Client: What surface does this nanobody cover on its target, a bacteriophage minor capsid protein from Weissella bombi?

Consultant: A largely hydrophobic patch formed by several strands, a helix and a neighbouring loop. Every structure and outcome we discuss is computed rather than measured.

Client: I'm numbering each chain sequentially, without an antibody scheme.

The target is: MTDKPSIALFPIPGGRTTVQYFNGTKEMDFAWQLMVQEESPQDTAAIMWAIYGALTDENLVLDSTDDSFEFNYMTPNQPELEGEKNNMTVWSLSGTANLTI

The starting nanobody is: QVQLAESGGGLVQPGGSLRLSCSASGGSIILLQEGWYRQAPGKQRELVASILSIISNLTNYADSVKGRFTISRDNVEKRVYLEMNNLKPEDTAVYYCNAISFIGNYWGQGTQVTVSS

Co-folded model of the target and the binder:
Amino acid sequence: MTDKPSIALFPIPGGRTTVQYFNGTKEMDFAWQLMVQEESPQDTAAIMWAIYGALTDENLVLDSTDDSFEFNYMTPNQPELEGEKNNMTVWSLSGTANLTI
Amino acid sequence: QVQLAESGGGLVQPGGSLRLSCSASGGSIILLQEGWYRQAPGKQRELVASILSIISNLTNYADSVKGRFTISRDNVEKRVYLEMNNLKPEDTAVYYCNAISFIGNYWGQGTQVTVSS
């Protein structure tokens, strides 16, 4: 995170196979973390809850650039207030994405 | 291997406009966040604009470009654009496309934007 207002997404290394199919494809969970930082505590919270709303939308679709990956669903955790740093309010959101590979 | 390709750079006079475009090829990525960075000679690469792929109206801009630059994404063409208006000499830099996925962080090779009279 910088000392300026920002939104950053961090993939967490390591996928976890949840389903294995006979044809060799598999479903995997990929963990991620997203952080929102802004000077106004109200603005930071509003941005984070808007992100959470989008991620919990049952019509959420994430397309790959080709057909190698297929996005199945997203499982976000609840947003958490991390505190303040350099006069910035920081919120975090973690979760997993399930993909077919 | 996934490759990002920028286009639309060039030489323009102060006050002019350019539109940068970015596309992905050579593999599959599921895009979570996309953005534009720039690097002038002797300076660190800095964020210009970013867009969260899942929320089309959630954008972030560097203070120096607010009101002049607009980032947008065409979900049908799967391209990210940077509309640059009222360009100034200090906008001269190599502009890089960036994409973040669940499995990686990807960068283009860059496109030169030069603003001079």
């Amino acid at each position: 995170m910088t000392d300026k207002p920002s939104i950053a997404l961090f993939p967490i290394p390591g996928g976890r196979t949840t389903v294995q199919y006979f044809n060799g494809t598999k479903e995997m969970d990929f963990a991620w973390q997203l952080m929102v930082q802004e000077e106004s505590p109200q603005d930071t919270a509003a941005i984070m809850w808007a992100i959470y709303g989008a991620l919990t939308d049952e019509n959420l679709v994430l397309d790959s650039t080709d057909d190698s990956f297929e996005f199945n669903y997203m499982t976000p955790n609840q947003p958490e207030l991390e505190g303040e740093k350099n006069n910035m309010t920081v919120w975090s959101l973690s979760g997993t994405a399930n993909l077919t590979i | 291997q996934v490759q990002l390709a920028e286009s639309g750079g060039g030489l323009v006079q102060p006050g002019g406009s350019l539109r940068l475009s970015c596309s992905a090829s050579g593999g599959s990525i599921i895009l979570l966040q996309e953005g534009w960075y720039r690097q002038a000679p002797g300076k660190q690469r800095e964020l210009v604009a970013s867009i969260l792929s899942i929320i089309s109206n959630l954008t972030n801009y560097a203070d120096s470009v607010k009101g002049r630059f607009t980032i947008s994404r065409d979900n049908v063409e799967k391209r990210v654009y940077l509309e640059m208006n009222n360009l100034k000499p200090e906008d001269t830099a190599v502009y890089y496309c960036n994409a973040i996925s669940f499995i990686g962080n990807y960068w283009g090779q860059g496109t030169q934007v030069t603003v001079s009279s």

Each design modifies the parent sequence, meaning the best so far. What about swapping the binder's Leu32 to Arg in CDR1 and Phe102 to Leu in CDR3?

Consultant: The pair is predicted to be harmless, but no better, so the parent stays. Arg32 only grazes the target's Leu9, which leucine lay against. Leu102 keeps the target's Trp32 and Ala97 but loses Leu62 and Met74. The binder shifts, and new backbone hydrogen bonds to the target's Thr65 may compensate.

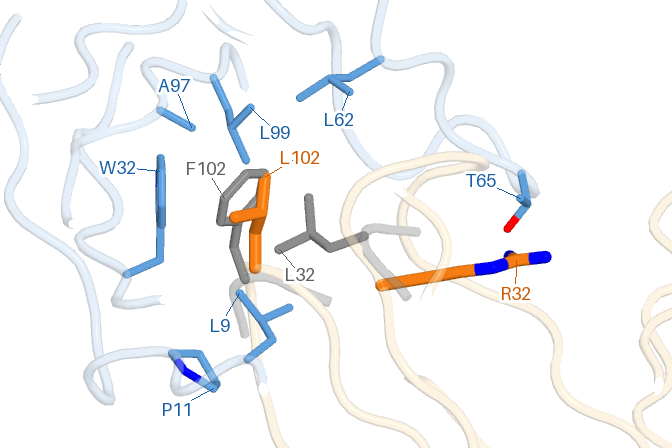
Phe102 to Leu and Leu32 to Arg near the target's Leu9, Trp32 and Ala97, with old side chains gray, new ones orange and target residues blue. Throughout, dashed lines are the polar contacts of just the one model drawn; the description keeps to bonds found in a majority of the models.

Client: And Gly27 to Arg in CDR1, with Ile54 to Val in CDR2?

Consultant: That is predicted to be harmful, and no reliable binding arrangement emerges. Gly27's backbone hydrogen-bonded to the target's Thr65, and Ile54 touched its Leu55. Arginine may restrict the loop, or valine may fall short.

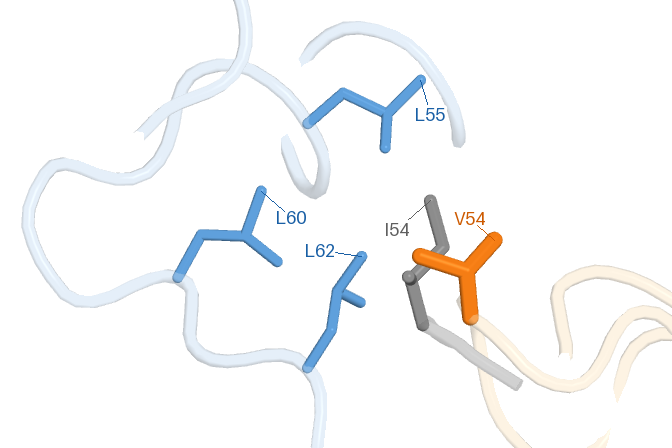
Ile54 to Val beside the target's Leu55, Leu60 and Leu62.

Client: What about Leu31 to Lys alone, in CDR1?

Consultant: It should be harmless, with no predicted gain, so it isn't kept. Leucine only brushed the target's Asp63, and lysine brushes its Thr65. In this pose, the charge can probably stay in water.

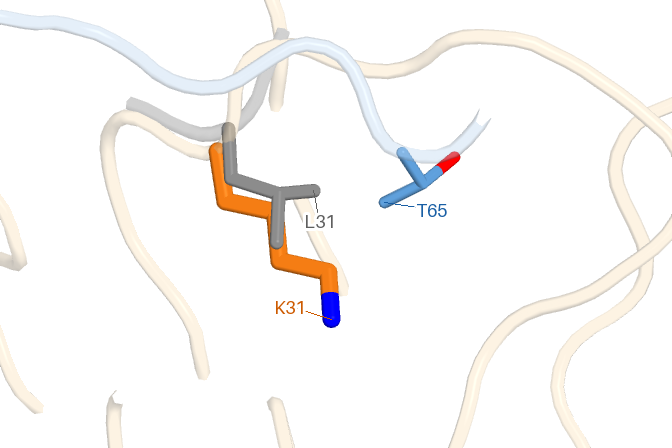
Leu31 to Lys near the target's Thr65.

Client: Gly27 to Asp with Phe102 to Tyr?

Consultant: The prediction is a harmful one, with no dependable pose. Phe102 sat among the target's Trp32, Leu62, Met74 and Ala97, where a hydroxyl might lack a partner. But Gly27 also changes, so either swap could be responsible.

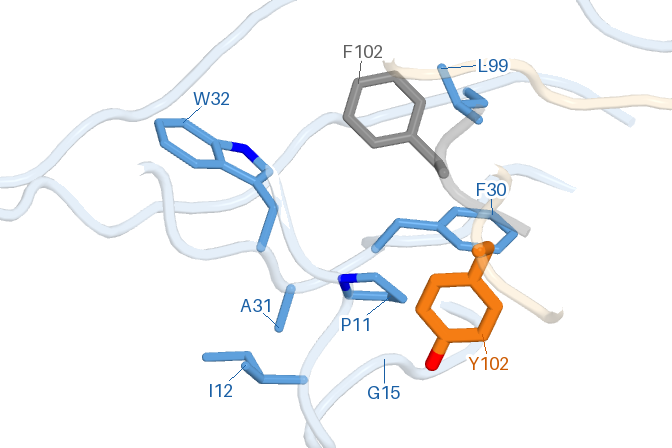
Phe102 to Tyr near the target's Pro11, Phe30 and Trp32.

Client: Suppose Leu31 to Lys comes with Phe102 to Lys.

Consultant: This is predicted to be harmful, leaving the binder's placement uncertain. Lys31 was tolerated alone, which points to Lys102. Burying a charge in phenylalanine's nonpolar surroundings is probably costly.

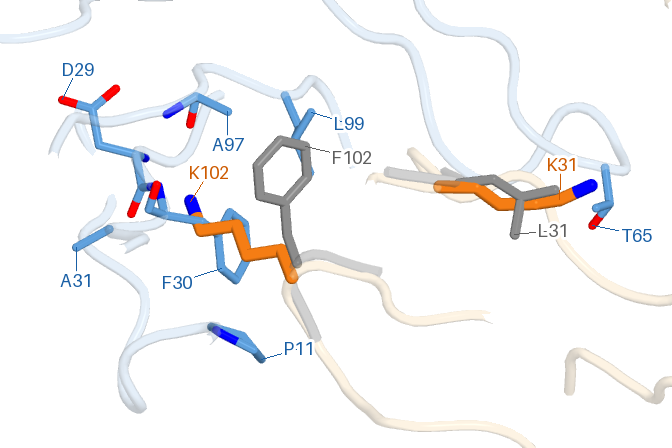
Phe102 to Lys and Leu31 to Lys, overlaid on the parent's pose near the target's Phe30, Thr65 and Leu99.

Client: How does Gln33 to Leu fare in CDR1?

Consultant: It is predicted to be helpful, and this design becomes the parent sequence. Glutamine hydrogen-bonded to the backbone of the target's Ile7, whereas leucine rests on Ala8 and Leu9. Covering this nonpolar strand seems worth more than the hydrogen bond.

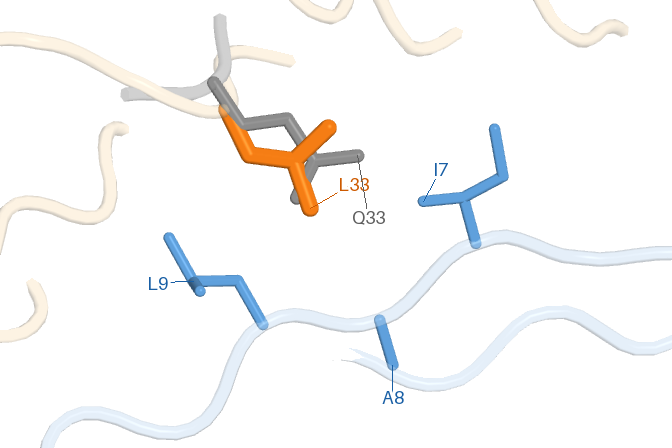
Gln33 to Leu against the target's Ile7, Ala8 and Leu9.

Client: What about Ile29 to Phe in CDR1, with Phe102 to Pro?

Consultant: Together they are predicted to be helpful, and both carry forward. Position 29 trades hydrogen bonds with the target's Thr65 for contact with its Phe69. Pro102 keeps the target's Trp32 and Ala97, losing Leu62 and Met74. The binder's Ser28 loses hydrogen bonds, but its Leu31 now reaches the target's Trp32, and its Leu52 reaches Leu34. Broader hydrophobic contact may explain the gain, though neither swap can be credited alone.

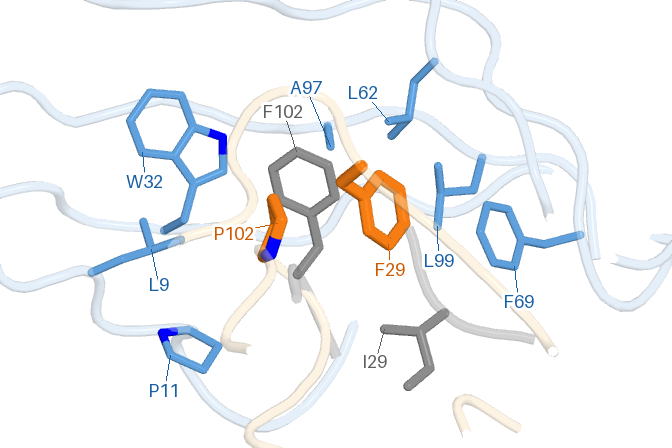
Ile29 to Phe and Phe102 to Pro, with the target's Trp32, Phe69 and Ala97.

Client: Gly26 to Val and Ile30 to Gly, both in CDR1?

Consultant: This pair is predicted to be helpful and gives the new parent sequence. Both positions lose contact: 26 gives up a backbone hydrogen bond to the target's Asp66, and 30 its packing against Leu60 and Leu62. However, the binder's Phe29 gains the target's Met74 and Ala97, and its Ser25 meets Thr65. The altered loop may let the ring settle deeper.

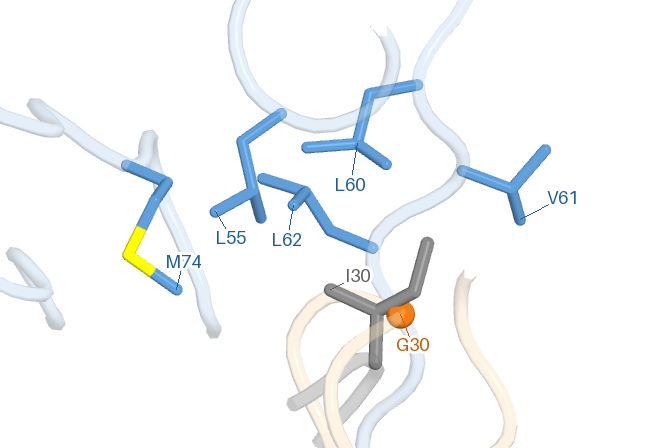
Ile30 to Gly near the target's Leu60, Val61 and Leu62.

Client: Leu33 to Trp, with Ile55 to Phe in CDR2?

Consultant: They are predicted to be very harmful, and no credible pose remains. Leu33 fitted against the target's Ile7, Ala8 and Leu9, and Ile55 against its helix at Ala50 and Ile51. Either ring could be too bulky.

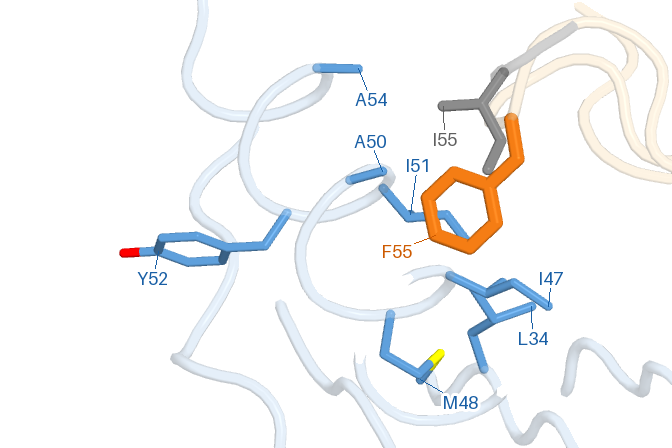
Ile55 to Phe, overlaid on the parent's pose near the target's Ile47, Ala50 and Ile51.

Client: And Phe29 to Leu with Leu33 to Trp?

Consultant: Strongly harmful, by prediction, with the docking unresolved. Phe29 occupied a pocket of the target's Leu62, Phe71, Met74, Ala97 and Leu99, which leucine may underfill. Trp33 is shared with the previous design, though, and could explain both results.

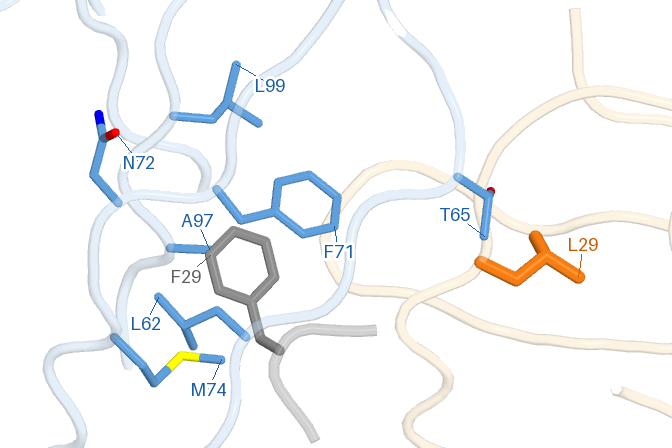
Phe29 to Leu, overlaid on the parent's pose among the target's Leu62, Phe71 and Met74.

Client: Leu58 to Pro in CDR2, with Ser101 to Asn in CDR3?

Consultant: The design is predicted to be harmful. Leu58 touched the target's Ile7 and Ile47, while proline makes no lasting contact. Asn101, like serine, only skims the target's Leu9 and Pro11, so losing the leucine is the likelier cause.

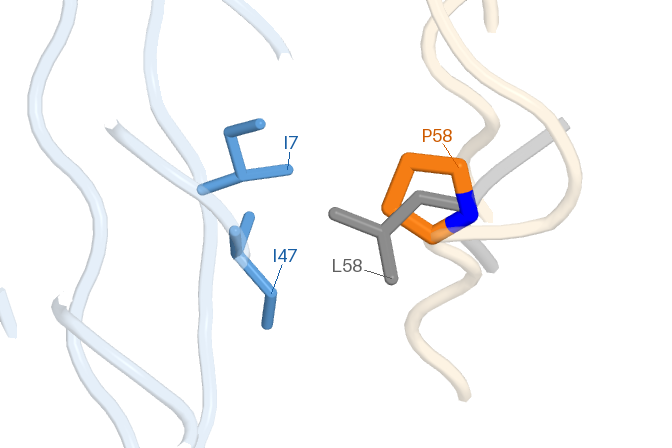
Leu58 to Pro beside the target's Ile7 and Ile47.

Client: What of Phe29 to Trp, with Gly104 to Val in CDR3?

Consultant: Expect this to be harmful. Trp29 keeps the target's Leu62 and gains Phe69 but loses the rest of the pocket, suggesting it is too large. Position 104 stays marginal, near the target's Pro11. A salt bridge from the binder's Lys78 to the target's Asp63 also disappears.

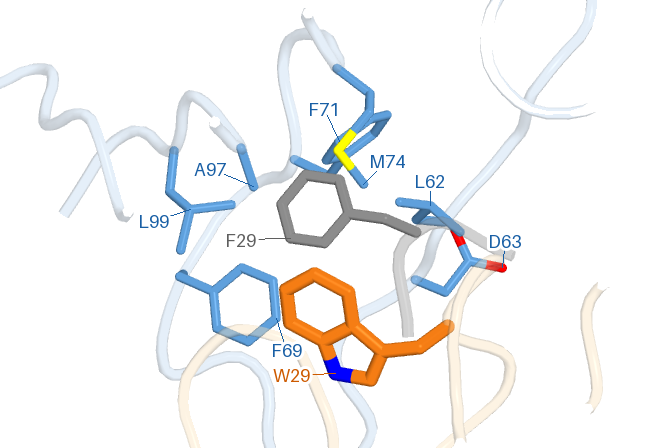
Phe29 to Trp near the target's Leu62, Phe69 and Phe71.

Client: Phe29 to His, with Leu52 to Val in CDR2?

Consultant: These are predicted to be severely harmful, yielding no trustworthy pose. Histidine is polar for Phe29's pocket, and valine may not reach the target's Ile7 and Leu34 as Leu52 did. The two effects can't be separated.

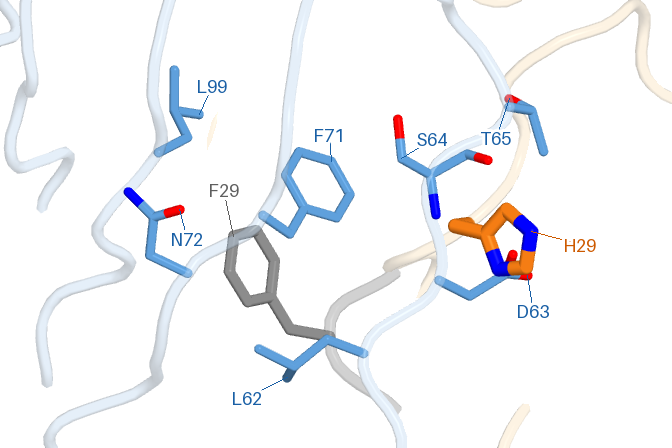
Phe29 to His, overlaid on the parent's pose near the target's Leu62, Phe71 and Leu99.

Client: Gly27 to Ala with Leu33 to Phe?

Consultant: The combination is predicted to be very harmful. The binder docks differently, and Ala27 loses glycine's light contacts along the target's loop. Phe33 keeps the target's Leu9 but not Ile7 or Ala8, perhaps because the ring crowds the strand.

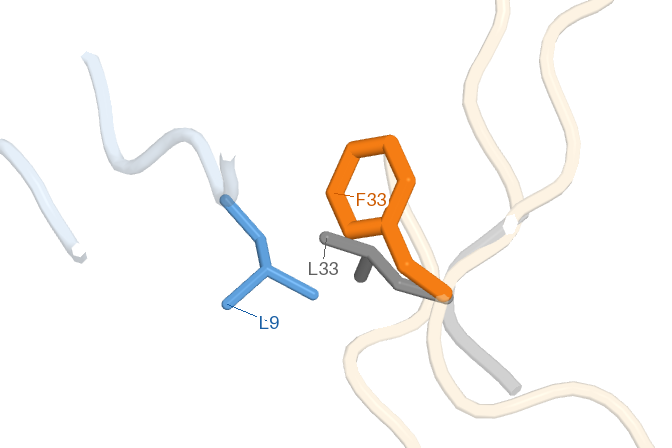
Leu33 to Phe beside the target's Leu9, with the parent overlaid on the new pose.

Client: Leu31 to Val with Leu52 to Val?

Consultant: A large harmful effect is predicted, without a settled pose. Leu31 was peripheral when lysine replaced it, but in this parent it lies against the target's Leu9 and Trp32. Shortening it and Leu52 probably leaves gaps over the strands.

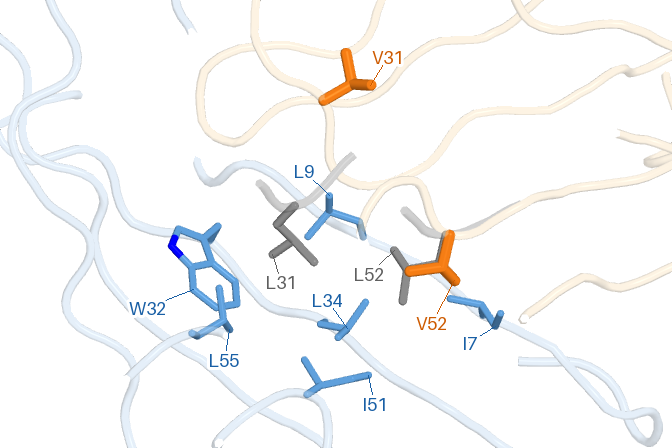
Leu31 to Val and Leu52 to Val, overlaid on the parent's pose near the target's Leu9, Trp32 and Leu34.

Client: What if Leu33 goes back to Gln, with Ile55 to Leu?

Consultant: That is predicted to be highly harmful, and the binder can't be placed with confidence. Glutamine undoes the earlier gain on the target's strand. It still allowed a pose in the starting design, so the altered loops may depend more on Leu33, or Leu55 may fit the target's helix poorly.

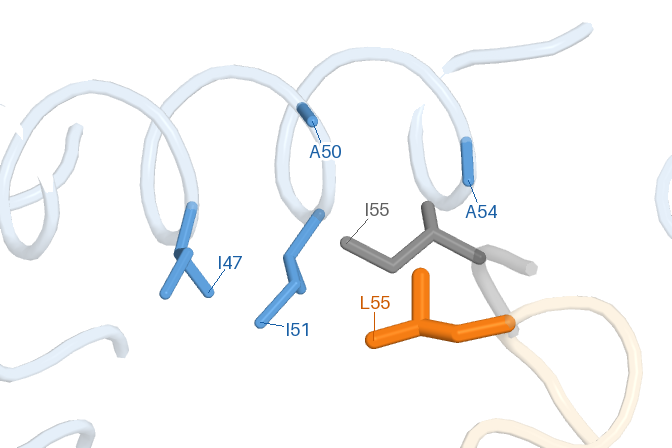
Ile55 to Leu near the target's Ala50, Ile51 and Ala54.

Client: And Leu33 to Phe by itself?

Consultant: Even alone, it is predicted to be very harmful, with no convincing pose. Both residues are hydrophobic, so shape is the likely problem against the target's Ile7, Ala8 and Leu9. That fits the tryptophan results too.

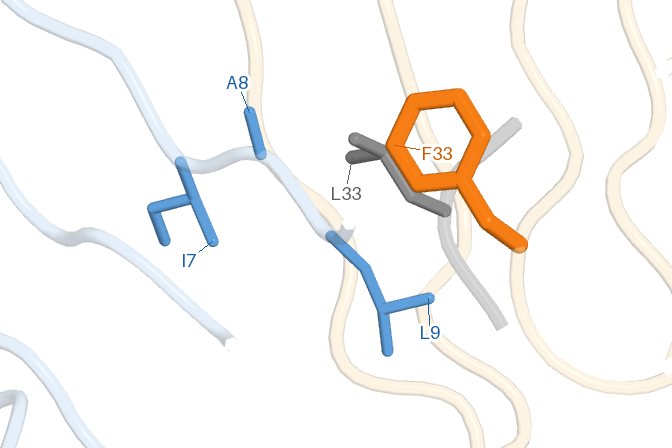
Leu33 to Phe against the target's Ile7, Ala8 and Leu9.

Client: Ser28 to Gln in CDR1, with Gly104 to Leu?

Consultant: The pair is predicted to be harmful. Position 28 exchanges a backbone hydrogen bond with the target's Asp63 for contact with Thr65, and Leu104 finds no stable partner. The binder's Lys78 loses its salt bridge and its Phe29 loses the target's Met74, suggesting that CDR1 is displaced.

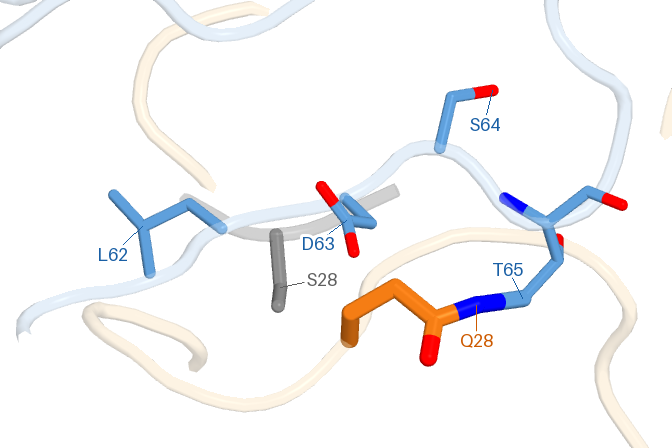
Ser28 to Gln near the target's Asp63 and Thr65, with the parent overlaid on the new pose.

Client: Which design comes out best?

Consultant: The one carrying Gly26 to Val, Ile29 to Phe, Ile30 to Gly, Gln33 to Leu and Phe102 to Pro. It is predicted to be far better than the start, although confidence in its interface is only moderate.

Its sequence is: QVQLAESGGGLVQPGGSLRLSCSASVGSFGLLLEGWYRQAPGKQRELVASILSIISNLTNYADSVKGRFTISRDNVEKRVYLEMNNLKPEDTAVYYCNAISPIGNYWGQGTQVTVSS

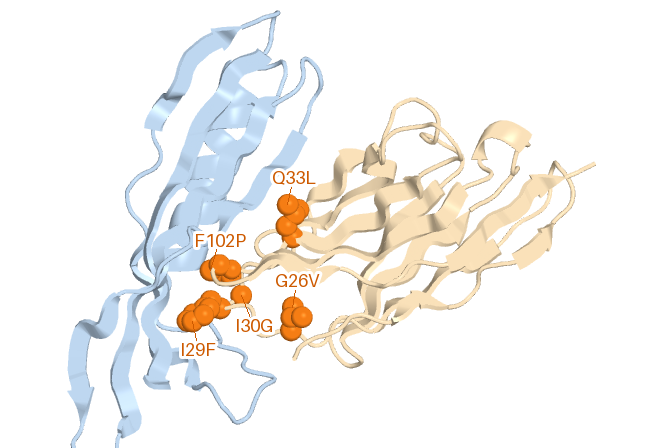
The final complex, with the target pale blue, the binder pale orange and side chains that differ from the start as orange spheres.

Client: So what does this target want from a binder?

Consultant: The predictions favor closely fitted hydrophobic side chains. The clearest case is leucine at binder position 33, against the target's Ile7 to Leu9. They also favor phenylalanine at 29, in the pocket around the target's Phe71 and Met74, though that evidence comes from paired swaps.

The binder's Leu31, Leu52, Ile100, Pro102 and Ile103 cover the target's strands, its Ile54 and Ile55 meet the helix, and its Leu58 spans both. Polar contacts sit at the edge, where the binder's Ser25, Ser28 and Lys78 engage the target's Asp63 and Thr65, and the binder's own Asp63 pairs with the target's Lys4.

The predictions argue against aromatic rings at binder position 33 and a charge at 102. More tentatively, avoid shortening the leucines at 31, 52 and 58, or replacing the glycines at 27 and 104.